Student: A tyrosine sits in a loop at the binding site of this DUF4325 domain-containing protein from Clostridium, and I'd like to see how a 90-residue minibinder handles it.

The target is: MKIINLGKCKKSESKVLSGRDVGIKWRKNFELNKIDNLDDEIEIIVPDDLYSINISFFLGLFGDSVRALGAEGFKNKYKFKCDDFLKKNIDKYIDKALRTSDILKG

The starting binder is: SEEEEEEEAAELLIDFFASYLQNVLDYDDDYANKILNDNKDKIKKIKSFDEIEKFLSSLSESVDEDELYYMRKFMKKEGVKFDDDDEEDN

This is the structural model for those sequences.
């Protein structure tokens, strides 16, 4: 089992991970395209000194994994270790990644 | 210093509101950042949970109470306190 701790992505003063292009940068750094082709389960740690992962960062980092694996496949492969409130948000992010692009803000 | 502590609290509130705008209200991060920059001075003046809720109410007709509860829980864990906060057992 591989373990990825998202605390590594944190800027020193910030309590949130944000930015689609920041997520894309870390996706490349973690080599998730390769990992998605492996059978291994991946544990994702969101340390308790992070308040949240914003949807923009989630979509940059994991959006392609959700689309490639489907919602069930992604959840079976990627095990999030974090506050239960964040787990509920991650479930919403997975749904939004699959619905994509149609929703306008405002 | 007091001024430095107020700026640190304001930066934390910016993070909370960025999360709320994107995760609850579904704004993209560029537009969420624009809203926060346009309201930076107002956010700096927030000194209470009532004012946090009033700010969130200005963004939408209803406030997500689960998010507000999580926000307050995280602030207590980090040692951040506001004027109208509940007295903590010390």
């Amino acid at each position: 089992m591989k373990i990825i701790n998202l605390g590594k992505c944190k800027k020193s003063e910030s309590k949130v991970l944000s930015g689609r292009d920041v997520g894309i940068k870390w996706r490349k750094n973690f080599e998730l395209n390769k990992i998605d082709n492996l059978d291994d389960e991946i544990e994702i740690i969101v340390p308790d000194d992070l308040y949240s992962i914003n949807i923009s960062f989630f979509l940059g980092l994991f959006g392609d994994s959700v689309r490639a694996l489907g919602a069930e496949g992604f959840k079976n492969k990627y095990k999030f270790k974090c506050d239960d409130f964040l787990k509920k948000n991650i479930d919403k992010y997975i749904d939004k990644a699959l619905r994509t692009s149609d929703i306008l803000k405002g | 210093s007091e001024e430095e502590e107020e700026e640190e609290a304001a930066e934390l509130l910016i993070d909370f509101f960025a999360s709320y705008l994107q995760n609850v209200l579904d704004y993209d991060d560029d537009y969420a950042n624009k809203i926060l920059n346009d309201n930076k001075d107002k956010i700096k003046k927030i000194k209470s949970f009532d004012e946090i809720e009033k700010f969130l109410s200005s963004l939408s007709e209803s406030v997500d109470e689960d998010e507000l509860y999580y926000m307050r829980k995280f602030m207590k864990k980090e040692g951040v306190k506001f004027d109208d906060d509940d007295e903590e057992d010390n």

Tutor: That tyrosine is the target's Y51, flanked by binder helices 1 and 4. All structures and binding outcomes here are computed, not measured. Swaps are always in the binder, and each candidate is compared with the working design, the best so far.

Student: In helix 4, E67 hydrogen-bonds to target Y51 and rests on F85, while E78 forms a salt bridge with target K15. What does E67R/E78P do?

Tutor: Predicted affinity falls sharply, and no reliable pose emerges. Charge reversal, a lost salt bridge or proline disrupting the helix could each contribute.

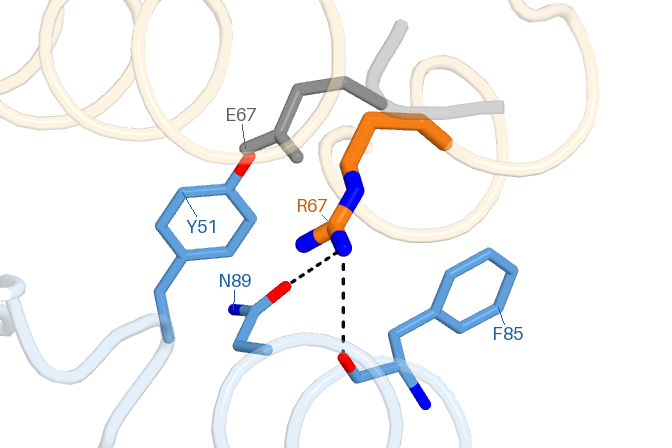
E67R near target Y51, F85 and N89, with old side chains gray, new ones orange and target residues blue. In every panel, a dashed line is a polar contact in that particular model; the text follows the consensus of the predictions, so the two can differ.

Student: And L12I/F74T? L12 in helix 1 touches target K15, and F74 in helix 4 lies against target K15, D49, L50 and Y51.

Tutor: This is expected to be a much weaker binder, with no dependable placement. Threonine probably cannot fill the ring's space, though L12I may share the blame.

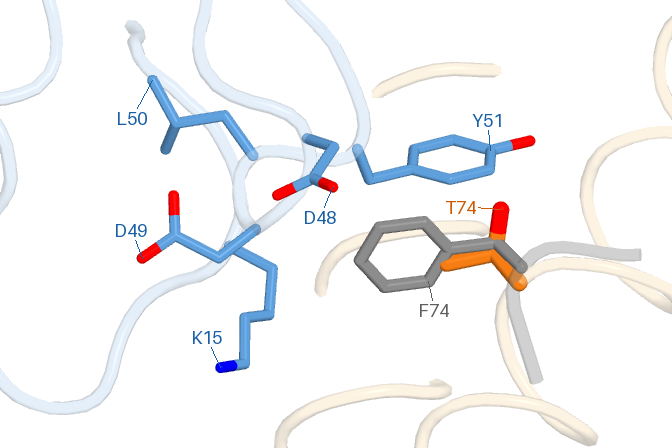
F74T, overlaid on the earlier pose, near target K15 and D48 through Y51.

Student: What about F74L alone, at that same patch?

Tutor: It is predicted to be very harmful, again leaving the pose uncertain. Greasiness alone seems insufficient; the broad, flat ring probably matters.

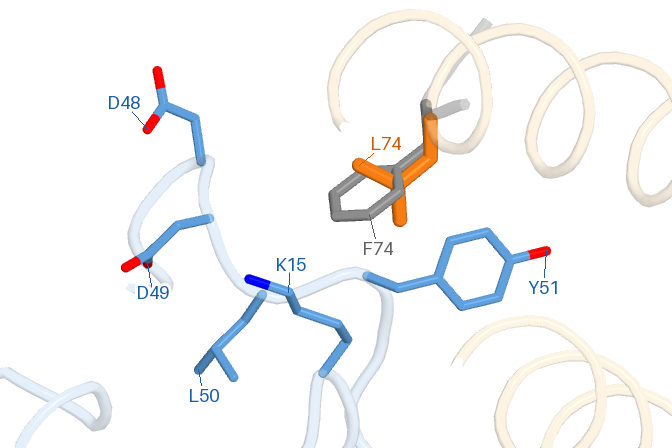
F74L, overlaid on the earlier pose, near target K15 and D48 through Y51.

Student: D15 in helix 1 bonds to the backbone of target K15 and touches V16. How does D15L/E78R fare?

Tutor: Predicted affinity drops steeply, without a trustworthy pose. Leucine's side chain cannot hydrogen-bond, and arginine may repel target K15, but their effects aren't separated.

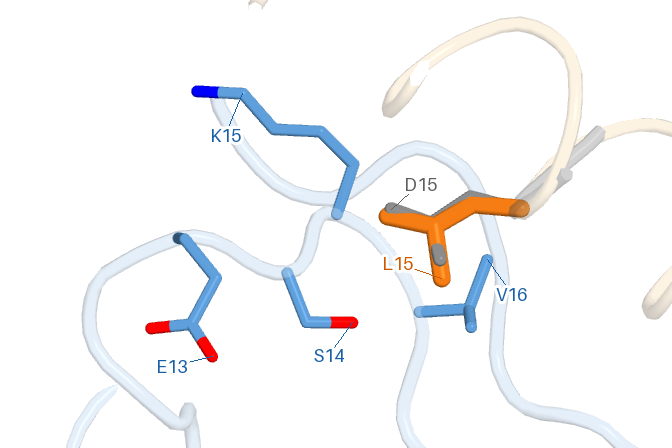
D15L, overlaid on the earlier pose, near target E13 through V16.

Student: Y70 in helix 4 bonds to target Y51's backbone and contacts Y51, D83, F85 and L86. What if Y70F/F74Y moves a hydroxyl between the binder's rings?

Tutor: The candidate is expected to bind far more weakly, and its placement is unresolved. Position 70 may need its hydroxyl, position 74 may not accommodate one, or both.

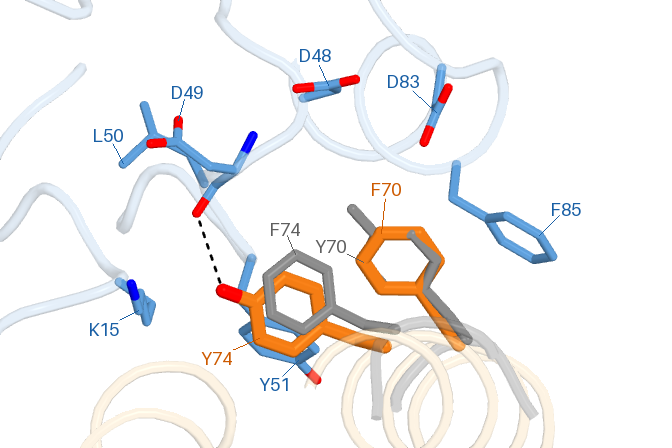
Y70F/F74Y near target K15, Y51, D83 and F85.

Student: D28, in a binder loop, has no consistent target contact, while K77 in helix 4 bonds to target D48's backbone. What about D28N/K77F?

Tutor: The pair is predicted to be severely harmful, with no convincing pose. Losing lysine's bond and its charge beside an acidic loop is a plausible cause.

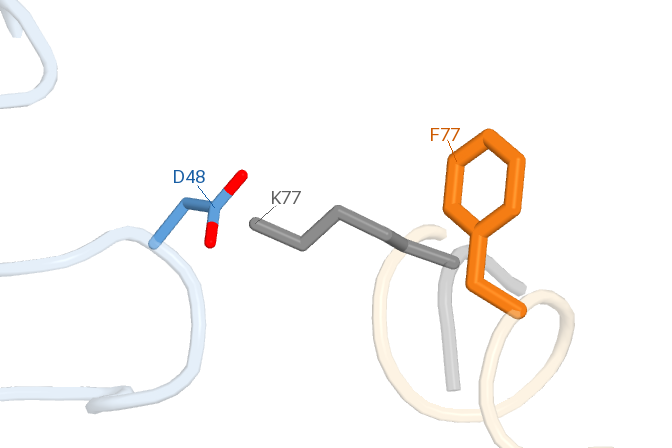
K77F, overlaid on the earlier pose, near target D48.

Student: And D28N/E67M, replacing the glutamate that bonds to target Y51?

Tutor: Predicted affinity falls. N28 makes no lasting contact, and M67 touches target Y51 and F85 without the hydrogen bond. Binder S19 also loses its bond to target S52. Polar contacts may be the difference, but the starting binder remains the working design.

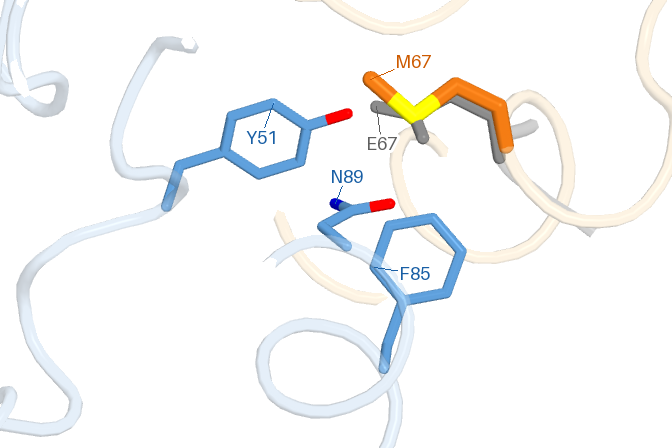
E67M near target Y51, F85 and N89.

Student: In helix 1, F16 and S19 both touch target Y51, and S19 bonds to target S52 and N54. What does F16M/S19A do?

Tutor: It is expected to be a stronger binder and becomes the working design. Both new residues touch target Y51. Serine's bonds go, as does binder N23's to target N54, while binder Q22 gains one to target S56's backbone. Flexible methionine and small alanine may seat the helix better, though neither earns credit alone.

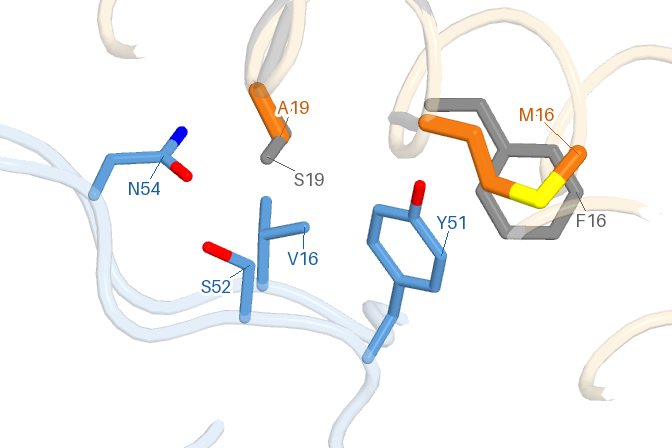
F16M/S19A near target V16, Y51, S52 and N54.

Student: What about D15G, removing the side chain beside target K15 and V16?

Tutor: Predicted affinity plunges. Glycine only grazes target V16, the bond to K15 disappears, and binder Q22 loses two bonds. Aspartate probably anchors this stretch, and glycine may also loosen the helix.

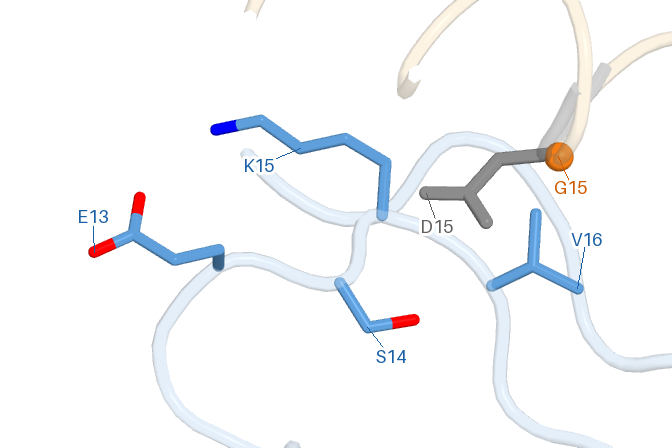
D15G near target E13 through V16.

Student: M71 in helix 4 rests against target Y51. How does M71W fare?

Tutor: It is predicted to be strongly harmful. Despite its size, tryptophan hardly reaches target Y51, suggesting that the rigid ring cannot settle where methionine fits.

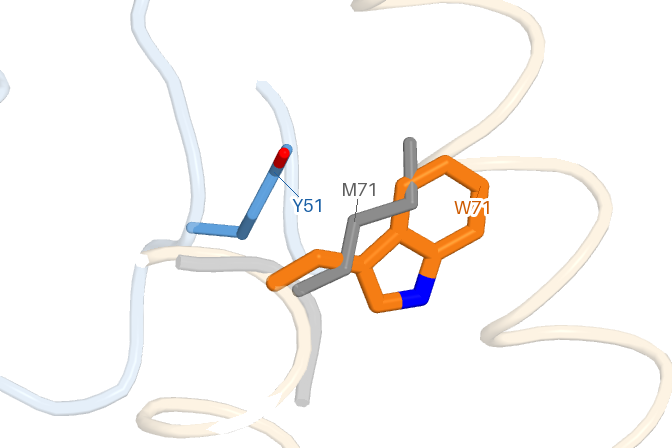
M71W near target Y51.

Student: In helix 1, A18 brushes target N54, while N23 bonds to target S52, Y93 and the I55 backbone. What about A18V/N23L?

Tutor: A far weaker binder is expected. V18 has no stable contact, and L23 lies against target N89 and Y93 without asparagine's bonds. Binder Q22 loses its bonds too, so a broken polar network is the likely explanation.

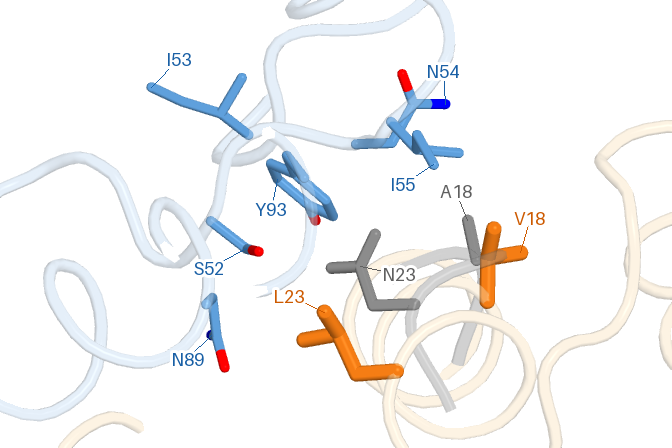
A18V/N23L near target S52 through I55, N89 and Y93.

Student: Q22 in helix 1 touches target N54 and bonds to target S18 and S56, including S56's backbone. What does Q22Y do?

Tutor: Predicted affinity falls a long way. Tyrosine keeps the contact with target N54 but none of the bonds, probably because its ring puts the polar tip out of position.

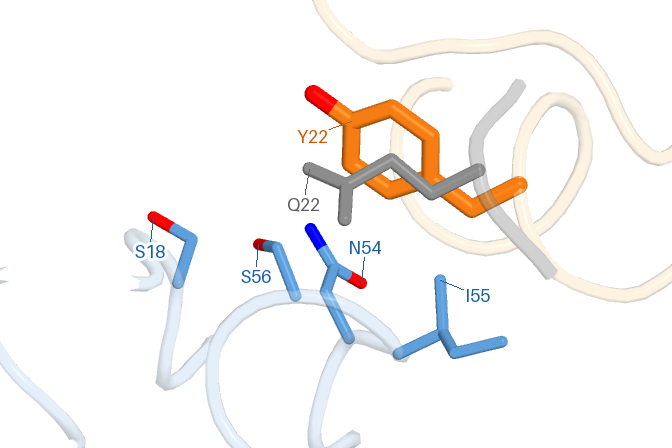
Q22Y near target S18, N54, I55 and S56.

Student: And N23Q, lengthening the amide that bonds to target S52, I55 and Y93?

Tutor: That swap is predicted to be very harmful. Glutamine bonds to target S52, N89 and Y93 but misses the I55 backbone, and binder Q22 loses contacts. Asparagine's exact reach seems important.

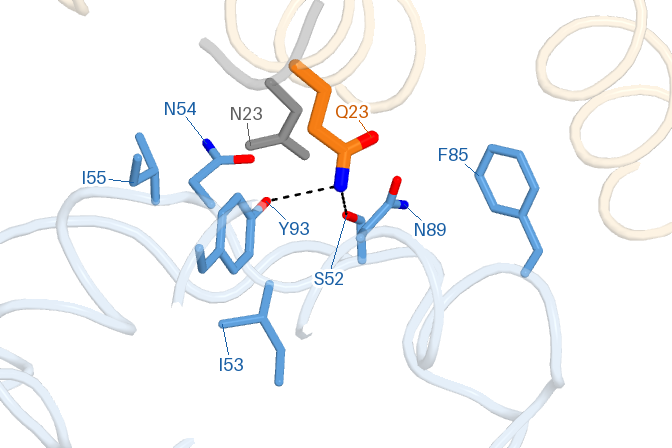
N23Q near target S52 through I55, N89 and Y93.

Student: What about Q22E, putting a charge beside target S18, N54 and S56?

Tutor: Predicted affinity rises, and the working design takes on E22. It keeps glutamine's bonds and adds one to target N54, although binder K73's salt bridge to target D83 lapses. A carboxylate of similar shape plausibly suits these hydrogen-bond donors.

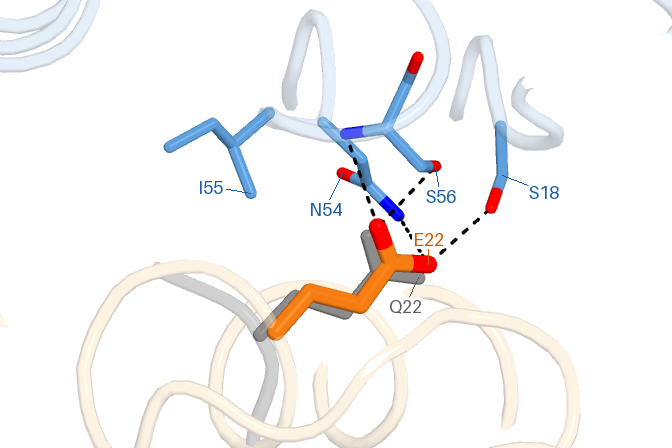
Q22E near target S18, N54, I55 and S56.

Student: M16 lies against target Y51. How does M16E fare?

Tutor: It is expected to be a much weaker binder, lacking a reliable pose. Phenylalanine and methionine both sit here, so burying a charge against the ring is probably costly.

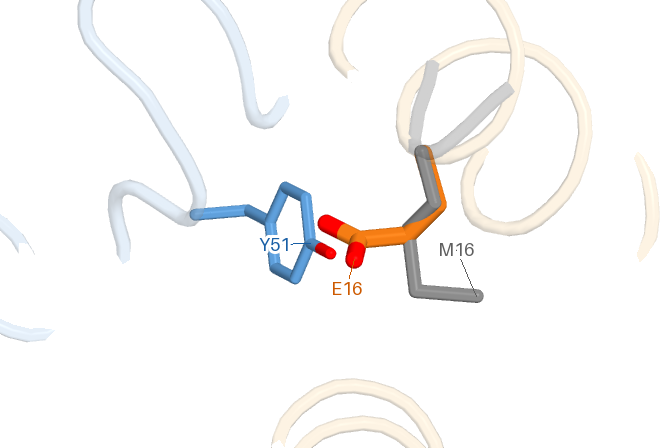
M16E, overlaid on the earlier pose, near target Y51.

Student: What about E8K/A18H in helix 1? E8 makes no persistent contact, and A18 only brushes target N54.

Tutor: The pair is predicted to be helpful and joins the working design. K8 also makes no persistent contact, while H18 skims target V16, S18 and N54. Binder K73 regains its salt bridge, but several hydrogen bonds go, including binder E22's to target S18. These contacts don't clearly explain the gain.

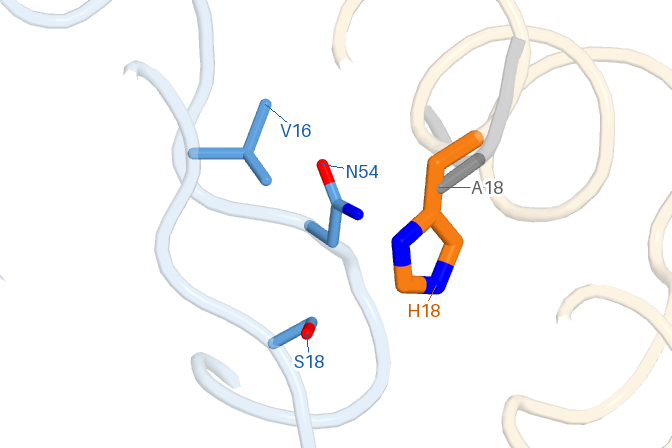
A18H near target V16, S18 and N54.

Student: A19 touches target Y51, and D29 in helix 2 touches target S56. What does A19V/D29N do?

Tutor: Predicted affinity falls heavily. V19 contacts target V16, Y51 and S52, N29 only grazes target S18, G19 and S56, and binder N23 loses its bond to target S52. Valine may wedge the surfaces apart, though D29N could contribute.

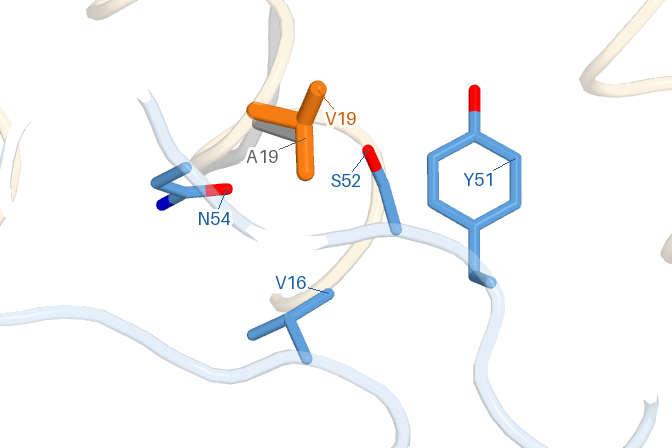
A19V near target V16, Y51, S52 and N54.

Student: Which design is best overall?

Tutor: The one carrying E8K/F16M/A18H/S19A/Q22E. It is expected to be a far stronger binder than the start, with a confidently modelled interface.

Its sequence is: SEEEEEEKAAELLIDMFHAYLENVLDYDDDYANKILNDNKDKIKKIKSFDEIEKFLSSLSESVDEDELYYMRKFMKKEGVKFDDDDEEDN

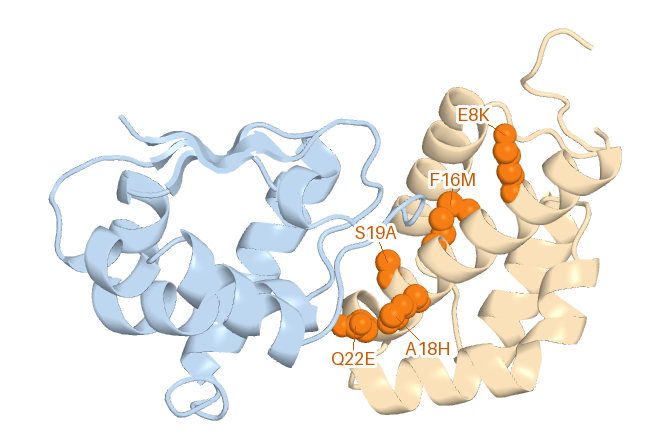
The final complex, with the target pale blue, the binder pale orange and changed side chains as orange spheres.

Student: So what does this target want from a binder?

Tutor: The predictions favor surrounding target Y51 with fitted, nonpolar side chains: M16, a small A19, M71 and aromatic F74. Binder E67 and Y70 add hydrogen bonds to that tyrosine.

They also favor polar groups of the right reach: D15 at target K15's backbone, E22 at target N54 and S56, and N23 at target S52, I55 and Y93. Binder K77 bonds to target D48's backbone, and binder D26, K73 and E78 pair with target K96, D83 and K15, though none of these four is tested alone.

The predictions argue against charge at binder position 16, bulky rings at 22 or 71, a smaller side chain at 74, glycine at 15 and extra length at 23. From paired swaps, they more tentatively discourage valine at 19 and trading hydrogen bonds for greasy contacts.